The target is a bacterial DUF4007 domain-containing protein.

Target sequence: MAELVNHALKEPKFKDKELAKPFKYGAPFAAIYRSWLHKTGLAEMGLPLVLTEMGKMVFDNDPTLESDTTKWFLYHELVTDPERAEAWHYFALEFLPKHSTFTKDELLDGLADKLSPHSMQHFSPGSKLNQQIARKIIQVYTESDGFGDLKMIAKDGETFKRLSPKVLGPWKTSAALEKAYR

Starting minibinder sequence: MSYDEFFSLVEKTDELIENGNYKEAVKTMNEIYDKATDPILKDLFPDHFGPSTAKSLAEKLDNQ

Computed backbone of the complex, before any changes:
């Protein structure tokens, strides 16, 4: 993601194909990164790629996005706005508080109940869409390249256990961000 | 592209990655990206693959 951001800042009118030129694998990879920059609060939606105030502060202090401080900011932004990421908001703020343990099937049922008002065809409990969303949520919460190092859930066989997250605070100002990195 | 076609290609891509066919996986990812014009499918594509999958796939291609 950091390399994509540095490339985009050189030419703000770049589209996905132009953004992808320094990468071997093309526009799909640029689109994936750009979508997740938006979901985590680092960039505004769409093109041209424009960093938010938070995005500027994060990339100035942790350009590789590796610190736990950075991961907590990205996690907070990912889950706080249902208009930005409805399934992530639901899982973090509605599902997890009600389930000290859960199975993938329980998550699928919860997602179906939450998302089916948008479309019963695409968000039923057995739907491939809900299965992919649930798989991705679990993957991001458990993998070290996602938020696994934040230790918010743990896998125990076919069951997942909610852990107490250590930090989730209101740091939306530039002063709070600067303090957090010091 | 239809939702059935989208999910079929997504499943094919996942199988190609699992089987170590990384060049073919990138080829199907490009097909999905080019054909998925529906706004719902455009949002699903980056949600399914994500930055971790993109990074892992790029690393494996570099090591072939």
């Amino acid at each position: 993601m950091a390399e994509l951001v540095n490339h985009a800042l050189k030419e703000p009118k770049f589209k996905d194909k132009e953004l992808a030129k320094p990468f071997k694998y093309g526009a799909p990879f640029a689109a994936i990164y750009r979508s997740w920059l938006h979901k985590t609060g680092l960039a505004e939606m769409g093109l041209p790629l424009v960093l938010t105030e938070m995005g500027k502060m994060v990339f100035d202090n942790d350009p590789t996005l590796e610190s736990d401080t950075t991961k907590w900011f990205l996690y907070h932004e990912l889950v706080t706005d249902p208009e930005r990421a409805e399934a992530w908001h639901y899982f973090a703020l509605e599902f997890l508080p009600k389930h000290s343990t859960f199975t993938k099937d329980e998550l699928l049922d919860g997602l179906a109940d939450k998302l089916s008002p948008h479309s019963m065809q695409h968000f039923s409990p057995g739907s491939k869409l809900n299965q992919q969303i649930a798989r991705k949520i679990i993957q991001v919460y458990t993998e070290s390249d996602g938020f696994g190092d934040l230790k918010m859930i743990a896998k125990d066989g076919e069951t997942f256990k909610r852990l107490s997250p250590k930090v989730l605070g209101p740091w939306k100002t530039s002063a709070a961000l600067e303090k957090a990195y010091r | 592209m239809s939702y059935d076609e989208f999910f079929s290609l997504v499943e094919k891509t996942d199988e190609l990655i699992e089987n170590g066919n990384y060049k073919e996986a990138v080829k199907t990812m490009n097909e999905i990206y080019d054909k998925a014009t529906d706004p719902i499918l455009k949002d699903l594509f980056p949600d399914h693959f994500g930055p971790s999958t993109a990074k892992s796939l790029a690393e494996k291609l570099d090591n072939q």

All structures and binding outcomes described here were computed, not measured.

## Round 1: positions 29, 33, 52 and 54

The binder's first mutations were M to V at position 29, Y to F at 33, S to H at 52 and A to K at 54. Binder Y33 had hydrogen-bonded to target D16 and rested against A27, P28 and A31. M29 had touched target F29, A54 had nestled against target F29, I32 and Y33, and S52 had been peripheral.

Computed binding fell sharply from the starting design, which was kept. No reliable complex emerged. Lysine may have fitted poorly among the hydrophobic residues around position 54, but the effects could not be separated.

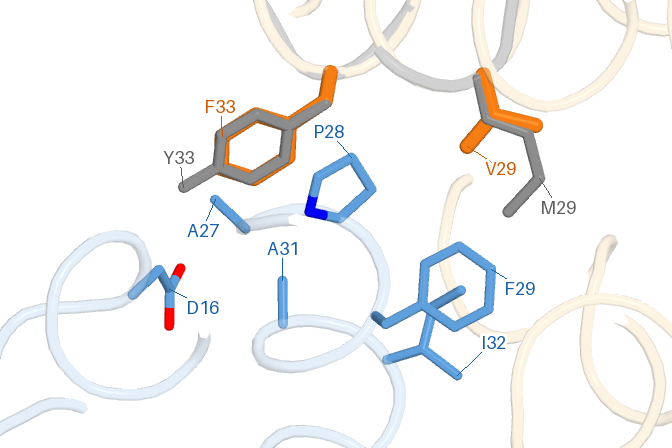
Y to F at position 33 and M to V at 29, overlaid on the earlier pose, with old side chains gray, new ones orange and target residues, including D16, P28 and F29, blue. Each close-up shows one of several predicted models, with close polar atoms joined by dashes; a bond that most other predictions lack is treated as absent in the text.

## Round 2: position 46

The mutation was P to L at position 46, in helix 3. The proline had contacted target I32 and S35, with a backbone hydrogen bond to W36.

The change was predicted to be beneficial, and this became the best design so far. Leucine lost the W36 bond but kept the other contacts and reached target A31. Elsewhere, binder V26 and N30 engaged target Y25, and D43 formed a salt bridge with target K39. The larger nonpolar side chain probably covered this target helix better.

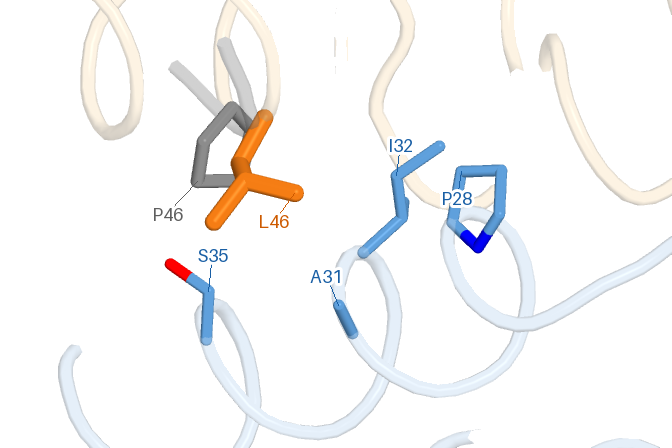
P to L at position 46, beside target A31, I32 and S35.

## Round 3: positions 7, 47, 55 and 61

This round combined F to W at position 7, D to N at 47, K to R at 55 and L to Q at 61. F7 had lain against target K128, L129 and Q132, and L61 against target Y25. D47 had formed a salt bridge with target K39, while K55 had only grazed target Y33.

The set was expected to reduce affinity greatly and was dropped. W7 kept the same partners, but N47 held K39 by only a hydrogen bond, and Q61 left Y25. Losing a charge pair and a hydrophobic contact together may explain the decline.

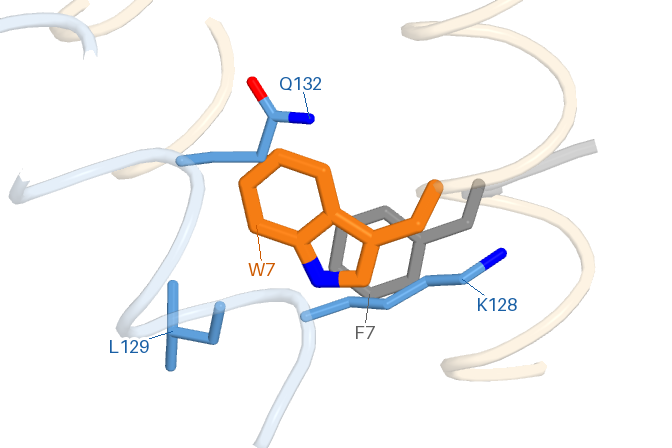
F to W at position 7, beside target K128, L129 and Q132.

## Round 4: position 40

I to Y at position 40 replaced a helix 3 residue that had just brushed target L129.

Computed binding stayed about level, so isoleucine remained. Tyrosine reached target H118 and F123, but these extra contacts brought no clear benefit.

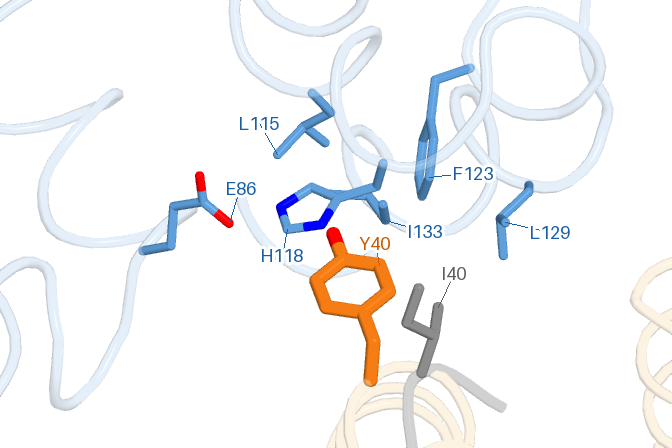
I to Y at position 40, near target H118, F123 and L129.

## Round 5: position 46

Next came L to D at position 46, where leucine had covered target A31, I32 and S35.

This was predicted to be strongly deleterious, and leucine stayed. The binder could no longer be placed reliably, plausibly because burying a charge against A31 and I32 was costly.

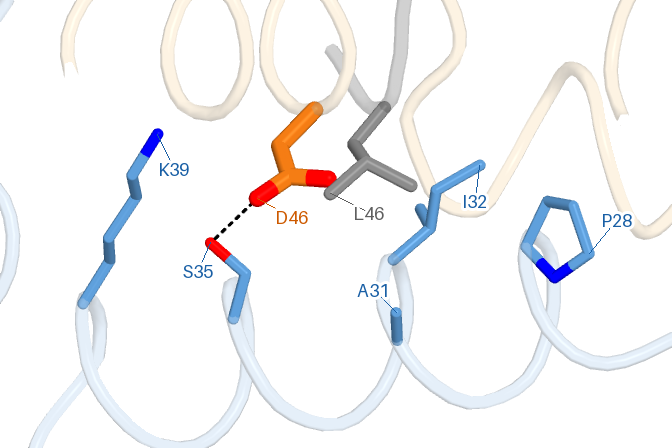
L to D at position 46, near target A31, I32, S35 and K39.

## Round 6: position 52

S to H at position 52, in helix 4, was now tried alone. Serine had made only glancing contact with target D145.

The mutation was predicted to be neutral and was not adopted. Histidine merely skimmed target E143 and D145, suggesting that round 1's loss came from the other mutations.

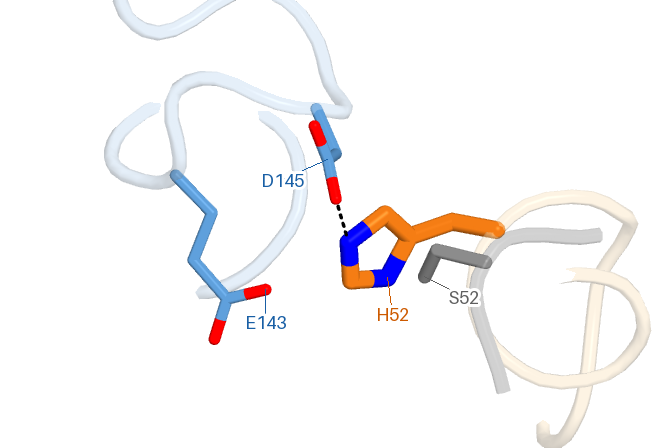
S to H at position 52, near target E143 and D145.

## Round 7: positions 7, 30, 47 and 61

The mutations were F to Y at position 7, N to S at 30, D to E at 47 and L to K at 61. F7 had touched target K128, L129 and Q132, and D47 had paired with target K39. N30 had hydrogen-bonded to the backbone of target Y25, a residue that L61 also touched.

Computed binding went far down, and the set was discarded. With no dependable complex the cause stayed uncertain, though disturbing both of these Y25 partners may have contributed.

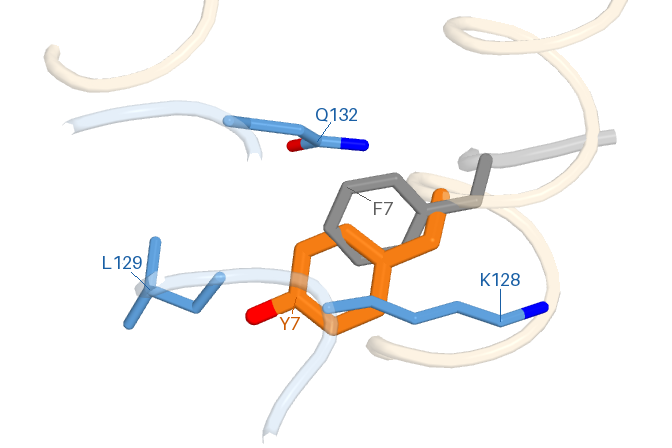
F to Y at position 7, with target K128, L129 and Q132.

## Round 8: position 46

L to N at position 46 again replaced the leucine facing target A31, I32 and S35.

It was expected to reduce affinity, so leucine was retained. Asparagine restored the backbone bond to target W36 but lost A31. Nonpolar coverage seemed to matter more than that bond, with a neutral polar group less costly than aspartate's charge.

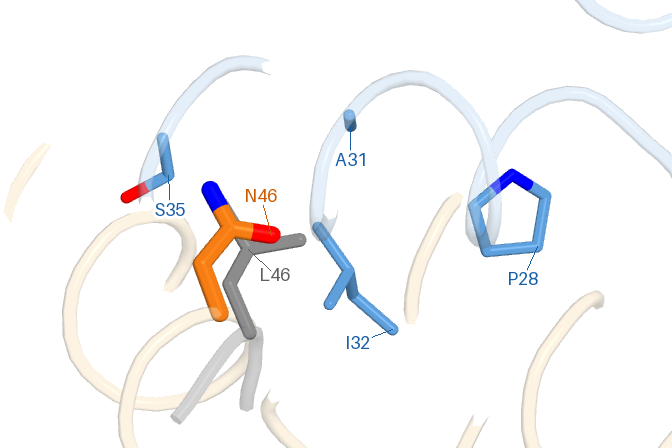
L to N at position 46, beside target A31, I32 and S35.

## Round 9: positions 30, 50, 54 and 58

This variant carried N to L at position 30, G to L at 50, A to W at 54 and A to K at 58. N30 and A58 had engaged target Y25, and G50, in a loop, had grazed target I32. A54 had faced target F29, I32 and Y33.

The combination was predicted to be highly deleterious and was set aside. It gave no convincing bound arrangement, perhaps because large side chains replaced very small ones where the proteins came close.

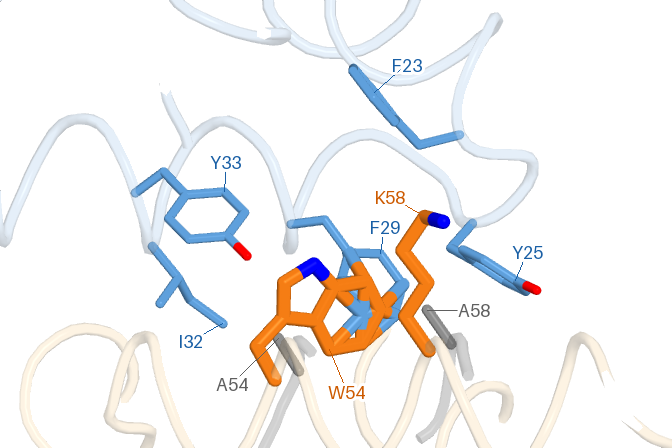
A to W at position 54 and A to K at 58, near target Y25, F29, I32 and Y33.

## Round 10: position 54

A to W at position 54 was made alone, at the helix 4 contact with target F29, I32 and Y33.

Computed binding dropped steeply, and alanine stayed. Again no reliable complex formed, so this mutation could by itself account for round 9. The site, although hydrophobic, probably lacked room for tryptophan.

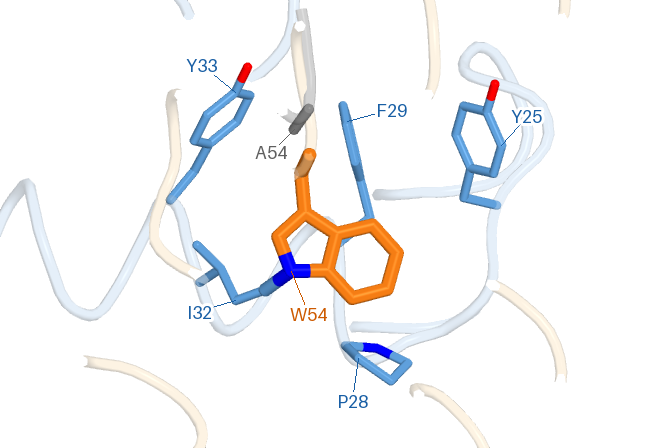
A to W at position 54, beside target F29, I32 and Y33.

## Round 11: positions 3, 10, 29 and 55

The changes were Y to V at position 3, V to F at 10, M to Y at 29 and K to V at 55. Y3 had leaned on target H122 and M29 on target F29. V10 and K55 had lightly touched target Q132 and Y33, respectively.

Affinity was expected to fall greatly, and none was kept. The binder's placement became uncertain. Lost aromatic contact at position 3 or crowding at 10 and 29 were possible causes.

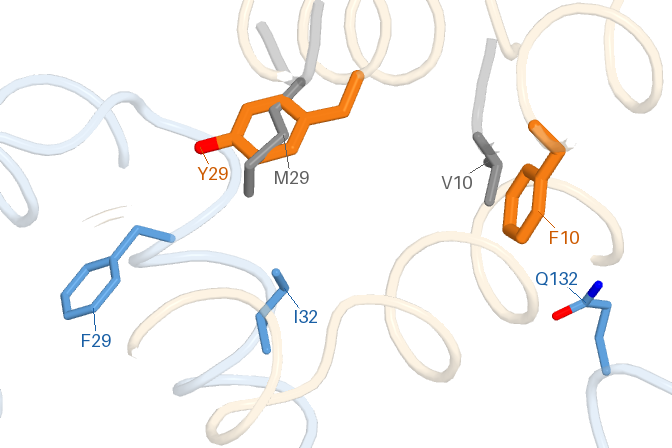
M to Y at position 29 and V to F at 10, with target F29, I32 and Q132.

## Round 12: position 33

Y to I at position 33 replaced the helix 2 tyrosine that had bonded to target D16 and covered A27, P28 and A31.

The predicted effect was strongly deleterious, so tyrosine remained. Isoleucine kept only P28, and binder M29 lost target F29. A short, branched side chain apparently could not replace the ring's reach and its hydroxyl's hydrogen bond.

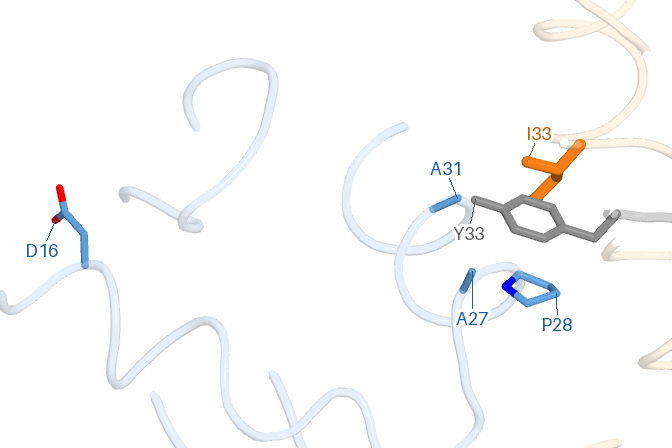
Y to I at position 33, beside target D16, A27, P28 and A31.

## Round 13: positions 7, 40, 59 and 61

This round joined F to I at position 7, I to Y at 40, E to D at 59 and L to I at 61. F7 had contacted target K128, L129 and Q132, I40 had brushed target L129, and L61 had met target Y25. E59 had lacked a stable partner.

Computed binding went up, and all four mutations entered the best design so far. I7 gave up Q132, Y40 reached target H118 and F123, I61 kept Y25, and D59 stayed unengaged. Binder Y3 gained target S119, F123 and L129. Since Y40 alone had been neutral, the smaller I7 may have helped both tyrosines settle in, but no single mutation could be credited.

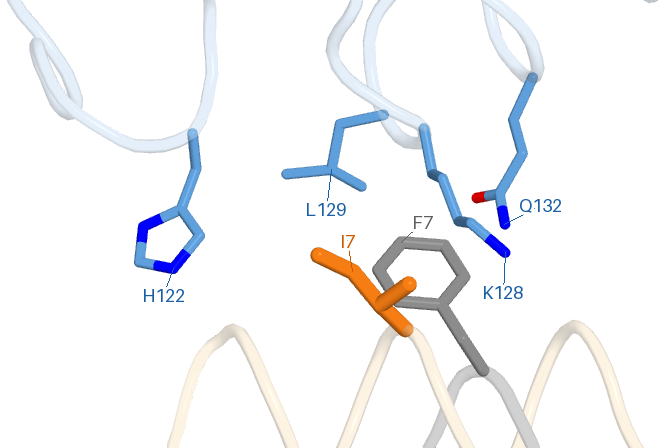
F to I at position 7, near target H122, K128, L129 and Q132.

## Round 14: positions 7, 28, 46 and 61

Two reversions, I to F at position 7 and I to L at 61, accompanied T to V at 28 and L to H at 46. I7 had touched target K128 and L129, I61 target Y25, and L46 target A31, I32 and S35. T28 had made no lasting contact.

Together they were expected to reduce affinity substantially and were rejected. H46 kept leucine's partners and added hydrogen bonds to target S35 and W36, but binder positions 26, 30 and 61 lost contacts with target Y25. A penalty for polar histidine would fit rounds 5 and 8, although it was not isolated.

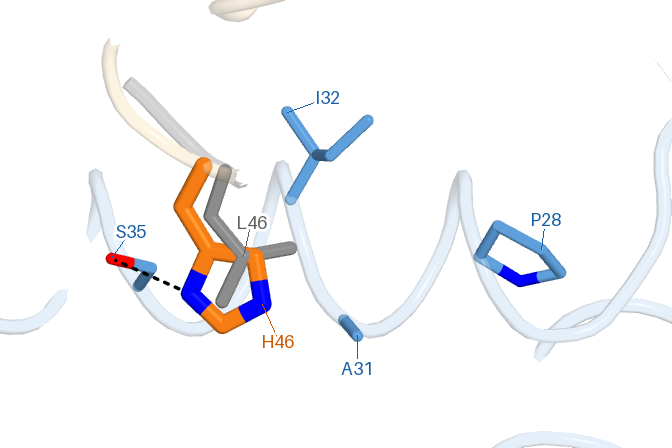
L to H at position 46, beside target A31, I32 and S35.

## Round 15: position 44

L to F at position 44 enlarged a helix 3 residue that had rested on target L129 and I133.

Computed binding went down, and leucine was kept. Phenylalanine added target Q132, but binder Y3 lost target S119 and F123, and D4 lost its hydrogen bond to target H122. The ring may have nudged helix 1 out of place.

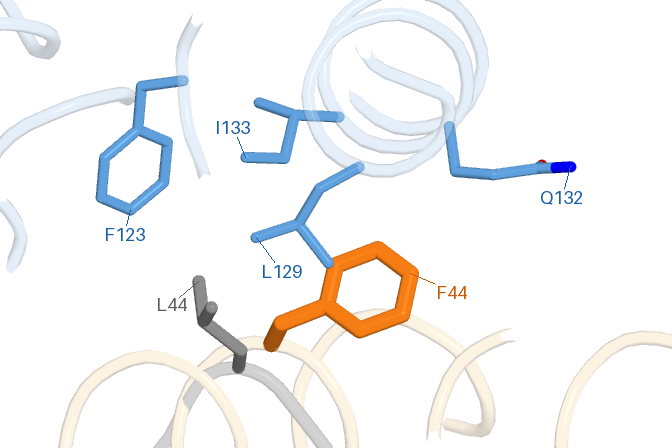
L to F at position 44, near target L129, Q132 and I133.

## Round 16: position 3

The mutation was Y to E at position 3, in helix 1, where tyrosine had spanned target S119, H122, F123 and L129.

It was predicted to be severely deleterious and was not carried forward. Glutamate hydrogen-bonded to H122 but lost the other partners, suggesting that this patch needed the ring's broad surface.

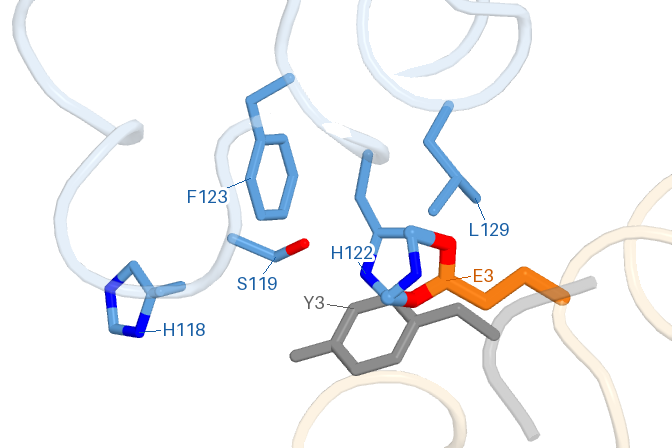
Y to E at position 3, beside target S119, H122, F123 and L129.

## Round 17: position 53

T to M at position 53 changed a helix 4 residue in marginal contact with target K136.

Expected affinity was essentially unchanged, and threonine stayed. Methionine found no stable partner, so its extra length probably offered nothing.

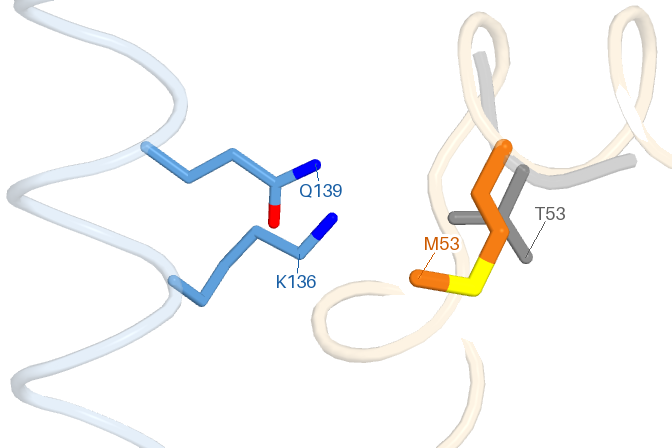
T to M at position 53, near target K136 and Q139.

## The final design and what the target favors

The best design overall came from round 13: MSYDEFISLVEKTDELIENGNYKEAVKTMNEIYDKATDPYLKDLFLDHFGPSTAKSLADKIDNQ

It carried P to L at position 46, F to I at 7, I to Y at 40, E to D at 59 and L to I at 61. Its computed binding was far above the starting design's, and its interface was modelled with confidence.

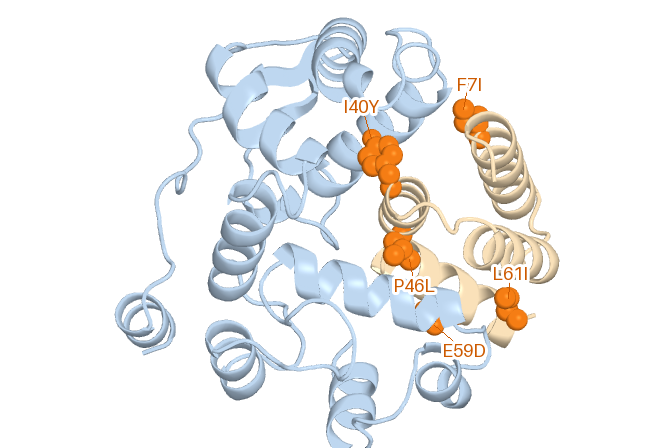
The final complex, with the target pale blue, the binder pale orange and side chains that differ from the start as orange spheres.

Along the target helix spanning P28 to K39, the predictions favored a binder with nonpolar leucine at position 46, tyrosine at 33 reaching to target D16, and a small residue such as alanine at 54. At the target patch around H122, F123 and L129, they favored tyrosine at 3 and leucine at 44.

Support was less direct for I7, Y40 and I61, which helped only as part of a set. The same caution applied to binder N30 against target Y25, M29 against target F29 and D47 against target K39, none of which was changed alone.

The predictions argued against polar or charged residues at 46, extra bulk at 54 or 44, and trading the rings at 3 and 33 for smaller side chains. The peripheral mutations at 52 and 53 made little difference. Overall, they favored nonpolar contacts of the right size over added hydrogen bonds.